Designing a minibinder for Chloroflexota thymidylate synthase

The target is thymidylate synthase from Chloroflexota, possibly a single domain of it.

Target sequence: MHLHLNQPAVISEIVDGEAIVVNLESGAYYSMRASAGVIWAALLHGKDAQAIATLLGEVYAVPVEAVAHEVDIFIEQLLAEQLVVPAANPPEAMPPLSIDLPPDETFTPPLLEKYTDMADLLLLDPIHEVDAETGWPQPAPKRH

Starting binder: SEKEKRKKLKRMIRVLFKKKKEIEKRFPGSEKQKIFNRVFFNALVDMLRIAQSGLSAEEIVRRLDKLEVLFVKEYERIVSQ

Co-folded model of the target and the binder:
């Protein structure tokens, strides 16, 4: 099964192994670090669950069997949060995947850190996307 | 440069979440927290959209600098109310 970022509702950026993800339709936002960040980056590079488990086994020096179930569970969470959607084809290839983990990092189960403190307000106030220059619904000086 | 862009994004993520934690600690369950959570979310969305804009790394850094200034000003305004 191939998974794609649920665009345009979901936007994501990865910096130094941490993924920050926003679902603009639900108003939830997420942080993914450590193994969660690795899984997310690998998904965006077109790896499926088996390839991700293989990657984790290599990165953390553990048997694939020790991590495969955790990968499946985490992917189910991503699907349930509508951060990814099934697709017939893999996404287009990306530049080589870079894994930013501390040396001797041990494997821990992936954690999807979810924040919902804006969810109800988002449903009442549409997301402003009108002008990247100003940054908020109430821009500072006119003239713009 | 790409290196400066990545450094700026990392810094902004830290600033945004640090101020969010400060408000949660200082004004839990308050109107200030509610107002700030909206400011925080809008800044987070804008940061991500700027990062994904397709603009040059240099232009992205300039826009992120401007966003940070506005965000910190809003934080200070809310705290001082």
């Amino acid at each position: 099964m191939h998974l794609h970022l649920n665009q345009p509702a979901v936007i994501s950026e990865i910096v130094d192994g941490e993924a920050i993800v926003v679902n603009l339709e639900s108003g939830a936002y997420y942080s993914m670090r450590a193994s969660a960040g690795v899984i997310w980056a690998a998904l965006l590079h077109g790896k499926d669950a088996q390839a991700i488990a293989t990657l984790l086994g290599e990165v953390y020096a553990v048997p694939v069997e020790a991590v495969a179930h955790e990968v499946d569970i985490f992917i189910e969470q991503l699907l349930a949060e509508q951060l990814v959607v099934p697709a017939a084809n893999p996404p287009e290839a990306m530049p080589p995947l870079s894994i930013d983990l501390p040396p001797d990092e041990t494997f821990t189960p992936p954690l999807l850190e979810k924040y919902t403190d804006m969810a109800d307000l988002l449903l009442l106030d549409p997301i402003h996307e009108v002008d990247a220059e100003t940054g908020w619904p109430q821009p500072a000086p006119k003239r713009h | 440069s790409e290196k400066e862009k990545r450094k700026k994004l990392k810094r902004m993520i830290r600033v945004l979440f640090k101020k969010k934690k400060e408000i949660e600690k200082r004004f839990p369950g308050s109107e200030k927290q509610k107002i700030f959570n909206r400011v925080f979310f809008n800044a987070l969305v804008d940061m991500l959209r700027i990062a994904q804009s397709g603009l040059s790394a240099e232009e992205i850094v300039r826009r992120l600098d401007k966003l940070e200034v506005l965000f910190v000003k809003e934080y200070e305004r809310i705290v001082s109310q």

All structures and binding outcomes here are computational predictions, and none has been measured.

Trial 1. For the Lys7→Ala + Phe41→Tyr variant, predicted affinity rises sharply over the starting binder. Position 7, in helix 1, has no lasting target contact either way. In helix 2, Tyr41 keeps the old ring's contacts with target Val22, Tyr29 and Met118, trading Leu122 for Gly27. Binder Lys20 also gains a hydrogen bond to Tyr29 and contact with Tyr115. Tyrosine is the likelier contributor, though neither change is tested alone. This variant becomes the current lead.

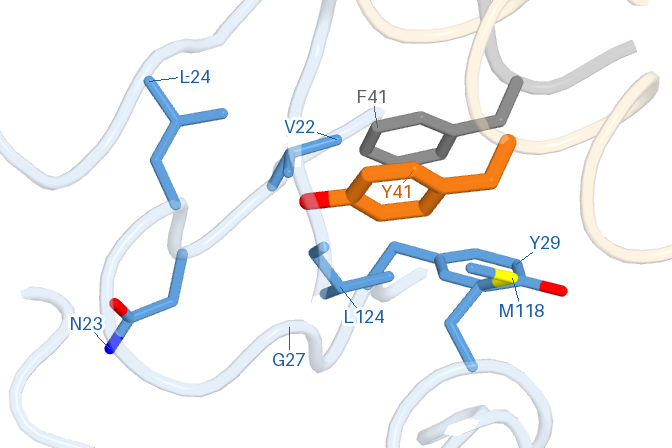
Phe41→Tyr near target Val22, Gly27, Tyr29 and Met118, with the old side chain gray, the new one orange and target residues blue. Each close-up shows one of several predicted models, with close polar atoms joined by dashes; a bond that most other predictions lack is treated as absent in the text.

Trial 2. Introducing Arg38→Met raises predicted affinity. In helix 2, arginine rests against target Met118, while methionine also reaches Leu121 and Pro139. An uncharged, flexible side chain plausibly suits this nonpolar patch better. Although binder Lys20 loses contact with Tyr115, the change is carried forward.

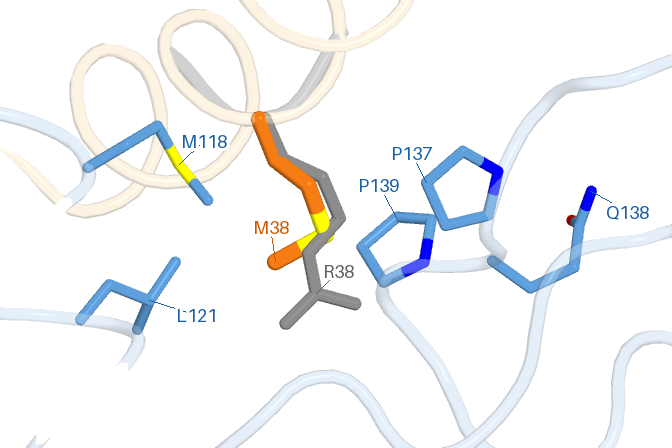
Arg38→Met near target Met118, Leu121 and Pro139, with the old binder overlaid on the new pose.

Trial 3. The predicted effect of Lys20→Gln on binding is strongly detrimental. Lysine, in helix 1, lies against target Tyr29 and forms a salt bridge with Asp117; the shorter, neutral glutamine only grazes both. Losing the charge pair probably explains the drop, even though an unfavorable approach of binder Glu24 to Asp117 also disappears. Lys20 stays.

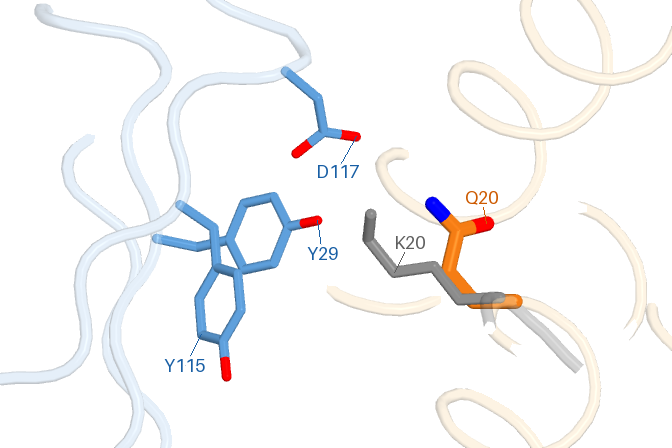
Lys20→Gln near target Tyr29, Tyr115 and Asp117.

Trial 4. Leu9→Met + Glu24→Ser + Ile35→Arg gives a worse binder by prediction. The pose is different, with position 9 moving from target Glu13 and Val15 to Ile11 and Leu24. Ser24 removes the like-charge pairing with Asp117 but finds no stable partner, and Arg35, in helix 2, loses isoleucine's nonpolar contact with Pro139. The three effects cannot be separated, and the current lead stands.

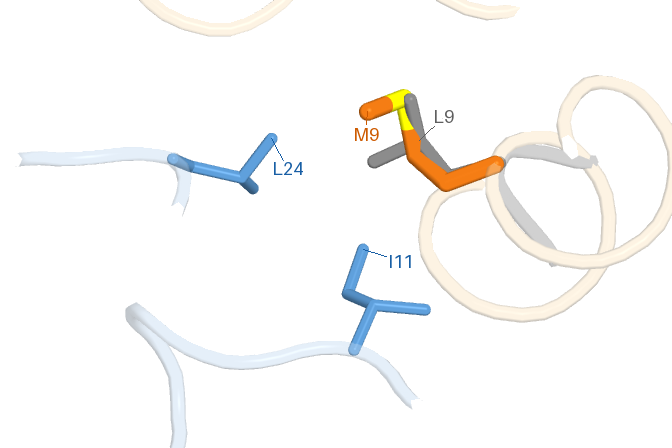
Leu9→Met near target Ile11 and Leu24, with the old binder overlaid on the new pose.

Trial 5. The binder is changed by Ile13→Leu + Phe17→Trp + Asn37→Ala, and predicted binding improves. In helix 1, Leu13 keeps target Val15 and Ile20 and adds Glu18. Trp17 retains Tyr29 and Tyr115, extends to Glu18, Ile20 and Ser31, and hydrogen-bonds to Glu18, which phenylalanine's ring cannot do. Ala37 touches Asp117 as asparagine does. Elsewhere, binder Lys20 regains Tyr115 and Lys34 meets Leu121, while Leu9 loses Glu13. The larger indole ring is an appealing explanation but is not isolated. All three changes enter the current lead.

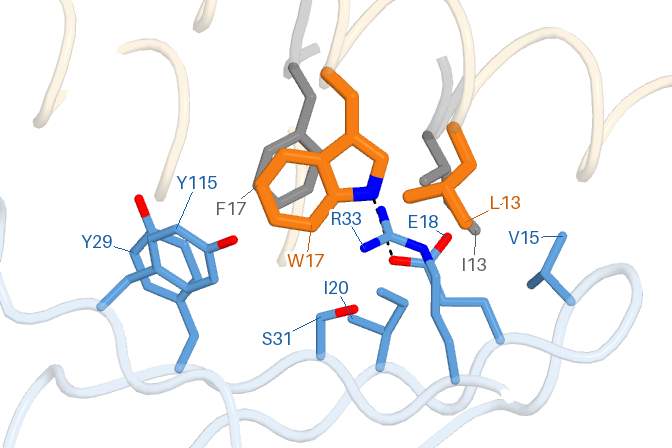
Phe17→Trp and Ile13→Leu near target Val15, Glu18, Ile20, Tyr29, Ser31 and Tyr115.

Trial 6. Leu9→Val + Asp46→Tyr brings a large loss in predicted complex formation. In the current lead, Leu9 touches target Val15, and Asp46, in helix 2, just brushes Pro137. The variant cannot be placed reliably on the target, so contacts cannot show whether the shorter valine or the bulky tyrosine is responsible. Neither is kept.

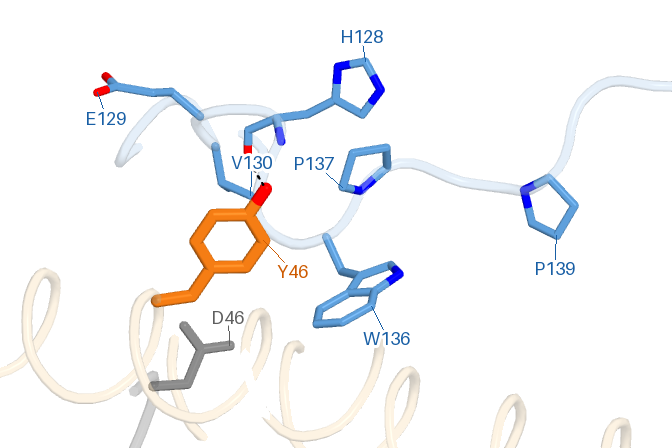
Asp46→Tyr near target His128, Glu129, Trp136 and Pro137.

Trial 7. For the Leu9→Met + Lys20→Asp variant, predicted affinity falls. Met9 preserves the contact with target Val15. Asp20 gives up the Tyr29 hydrogen bond, the Tyr115 contact and the salt bridge, placing a negative charge beside Asp117 instead. Binder Trp17 also loses its packing against Glu18 and Ser31. The charge reversal is the likely cause, consistent with trial 3, and the current lead is unchanged.

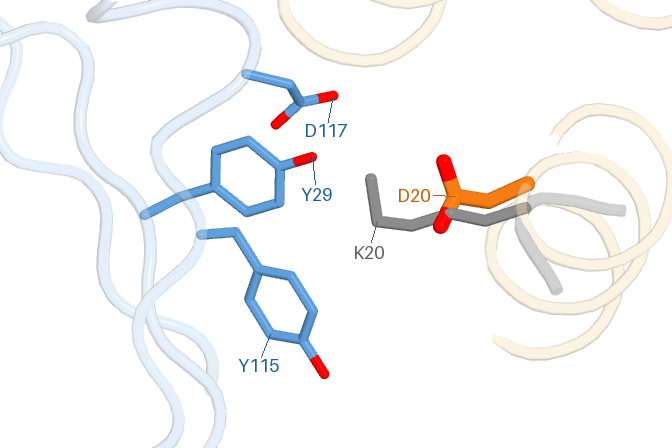
Lys20→Asp near target Tyr29, Tyr115 and Asp117.

Trial 8. Introducing Asp46→Glu leaves predicted affinity about level. A glancing contact with target Pro137 becomes an equally faint one with Ala132, and binder Val45 picks up Val22. Either acid seems to contribute little at this edge of the interface. Asp46 is retained.

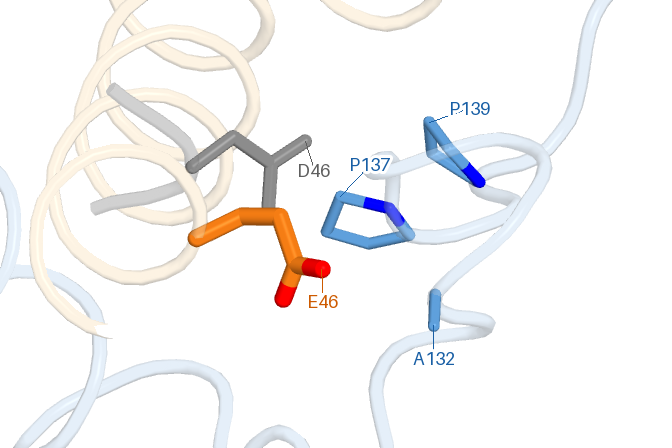
Asp46→Glu near target Ala132, Pro137 and Pro139.

Trial 9. The effect of Lys10→Gln + Leu44→Met on computed binding is highly unfavorable. Gln10, in helix 1, still touches target Asp16 but cannot form lysine's salt bridge. Met44, in helix 2, meets the same Ile20, Val22 and Tyr29 as leucine. The lost charge pair is the visible difference, though a poorer fit of methionine cannot be excluded. Both changes are dropped.

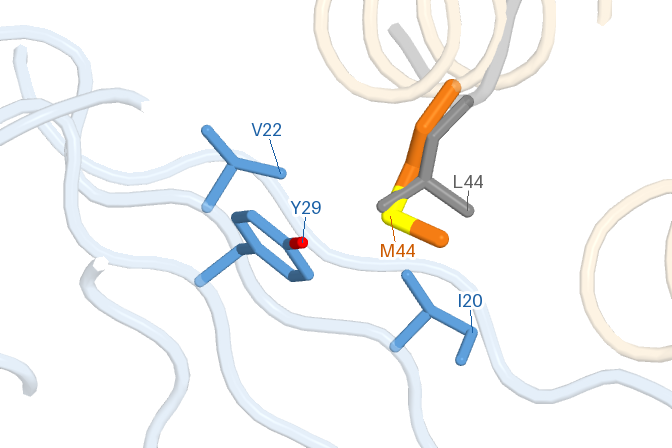
Leu44→Met near target Ile20, Val22 and Tyr29.

Trial 10. Leu13→Glu + Lys20→Arg + Lys34→Glu yields a much worse predicted binder. Glu13 keeps target Ile20 but loses Val15 and brings its charge close to Glu18. The pose shifts, and binder Trp17 loses Ile20 and Glu18, including the hydrogen bond. Arg20 preserves the Tyr29 hydrogen bond and Asp117 salt bridge, though not the Tyr115 contact, and Glu34 still touches Leu121. Repulsion at position 13 is the main suspect, without being isolated. The current lead holds.

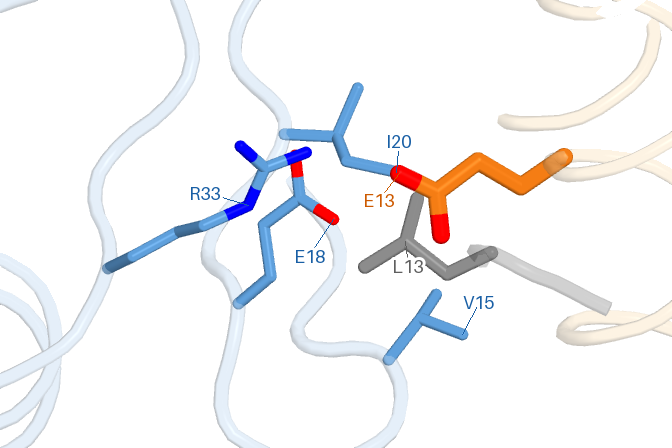
Leu13→Glu near target Val15, Glu18, Ile20 and Arg33.

Trial 11. The binder receives Leu13→Ser + Lys34→Trp + Glu74→Trp, and predicted binding weakens. The small, polar Ser13 hardly reaches target Val15, Glu18 and Ile20, and binder Trp17 again loses Glu18 and Ile20. Trp34 maintains the Leu121 contact. Trp74, in helix 3, meets target Trp136 where glutamate has no regular partner, and binder Asp46 and Phe71 engage it too, without making up the deficit. With trial 10, this suggests that Leu13 helps seat Trp17. None of the changes is kept.

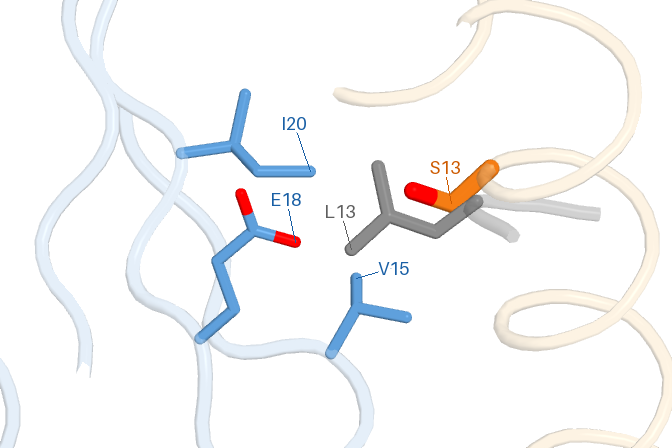
Leu13→Ser near target Val15, Glu18 and Ile20.

Trial 12. Leu48→Asp causes a large drop in predicted complex formation. From helix 2, leucine covers target Ile11, Glu13, Ile20 and Val22. With aspartate the binder adopts another pose, in which this residue touches only Leu24. A short acid probably cannot settle on a largely hydrophobic strand surface beside Glu13. Leu48 stays.

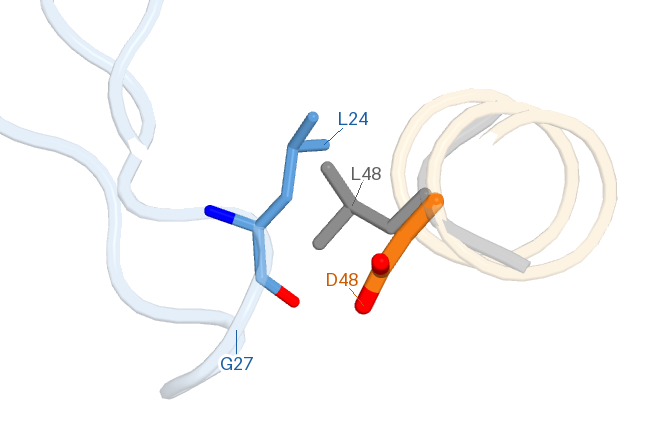
Leu48→Asp near target Leu24 and Gly27, with the old binder overlaid on the new pose.

Trial 13. For the Val45→Glu variant, predicted affinity falls steeply. Valine, in helix 2, sits against target Leu24. Glutamate holds no consistent contact and the binder docks differently, suggesting that a charge is poorly tolerated against this nonpolar loop residue. The change is discarded.

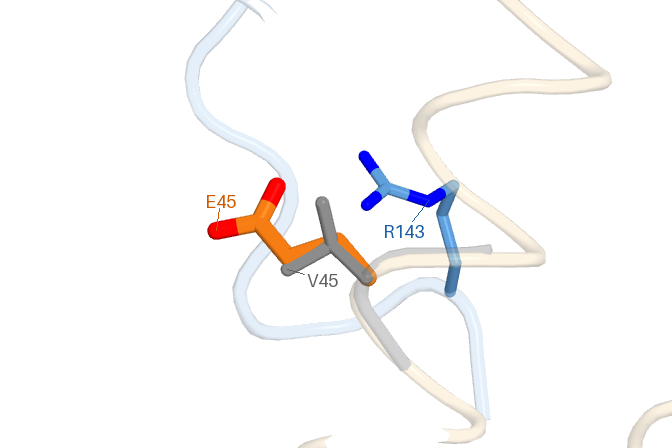
Val45→Glu and target Arg143, with the old binder overlaid on the new pose.

Trial 14. Introducing Leu44→Lys greatly lowers predicted affinity. Lysine keeps target Ile20 and forms a salt bridge with Glu18, but abandons Val22 and Tyr29. As the pose shifts, binder Trp17 exchanges Ile20 and Ser31 for Arg33, and Arg14 replaces Lys10 as the partner of Asp16. The new charge pairs apparently cannot repay the lost hydrophobic packing. Leu44 stays.

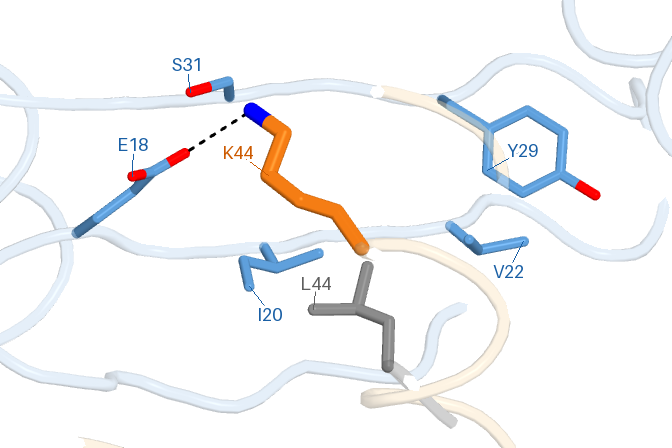
Leu44→Lys near target Glu18, Ile20, Val22 and Tyr29.

Trial 15. The predicted effect of Leu9→Ile + Phe40→Leu is unfavorable. Ile9 still touches target Val15, and Leu40, in helix 2, still touches Tyr29. However, binder Leu13 loses Val15 and Trp17 loses packing against Glu18 and Ser31, while Arg6 gains a salt bridge with Asp16. Altered side-chain shape may disturb these neighbors, but the contacts do not single out either change. The current lead remains.

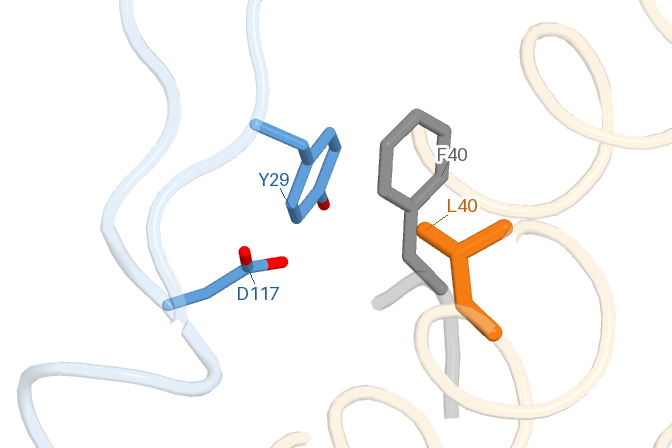
Phe40→Leu near target Tyr29 and Asp117.

Trial 16. Val45→Arg makes a far weaker binder in the prediction. Arginine still touches target Leu24, and the only contact lost is between binder Lys34 and Leu121, too little to explain so large a drop. Since glutamate also fares badly here, the site probably prefers a compact nonpolar residue to a long charged one. Val45 stays.

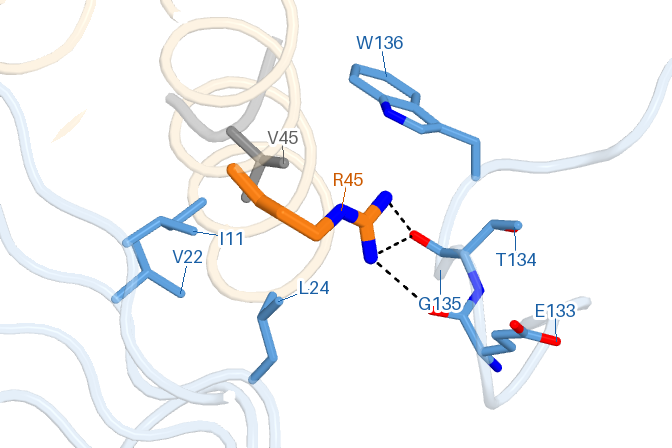
Val45→Arg near target Ile11, Val22, Leu24 and Trp136.

The best design overall comes from trial 5 and carries Lys7→Ala + Ile13→Leu + Phe17→Trp + Asn37→Ala + Arg38→Met + Phe41→Tyr. Its interface is modelled with confidence, and it is predicted to bind far better than the starting binder.

Final binder: SEKEKRAKLKRMLRVLWKKKKEIEKRFPGSEKQKIFAMVFYNALVDMLRIAQSGLSAEEIVRRLDKLEVLFVKEYERIVSQ

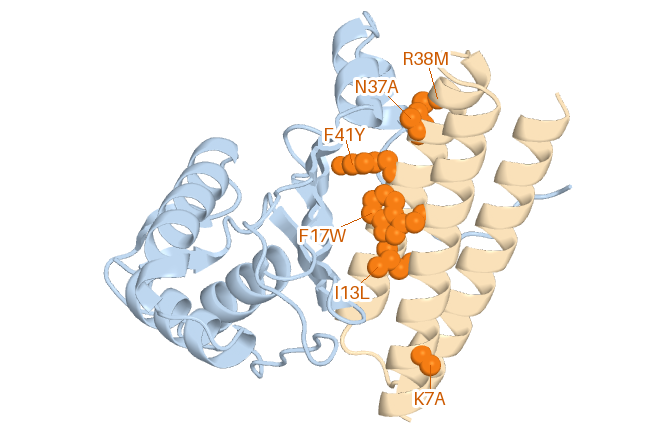
The whole final complex, with the target pale blue, the binder pale orange and side chains that differ from the start as orange spheres.

For this target, the predictions favor a hydrophobic center, with binder Leu44, Val45 and Leu48 covering target Ile11, Ile20, Val22, Leu24 and Tyr29. Beside it, they favor Met38 against target Met118 and Leu121. They also favor aromatic Trp17, Phe40 and Tyr41 around target Tyr29, with Leu13 against Val15 and Ile20, although these preferences rest on combined changes. Positive charges suit the target's aspartates: binder Lys20 for Asp117 and, less certainly, Lys10 for Asp16. Binder Gln52 supplies hydrogen bonds to the target's Ser12 backbone and Glu13, but is never varied.

The predictions argue against charged residues at binder positions 44, 45 and 48, against removing the positive charge at 20, and probably against acidic or small polar residues at 13. Extra contacts with target Trp136, or a new salt bridge gained at the expense of central packing, bring no net predicted benefit in the variants that make them.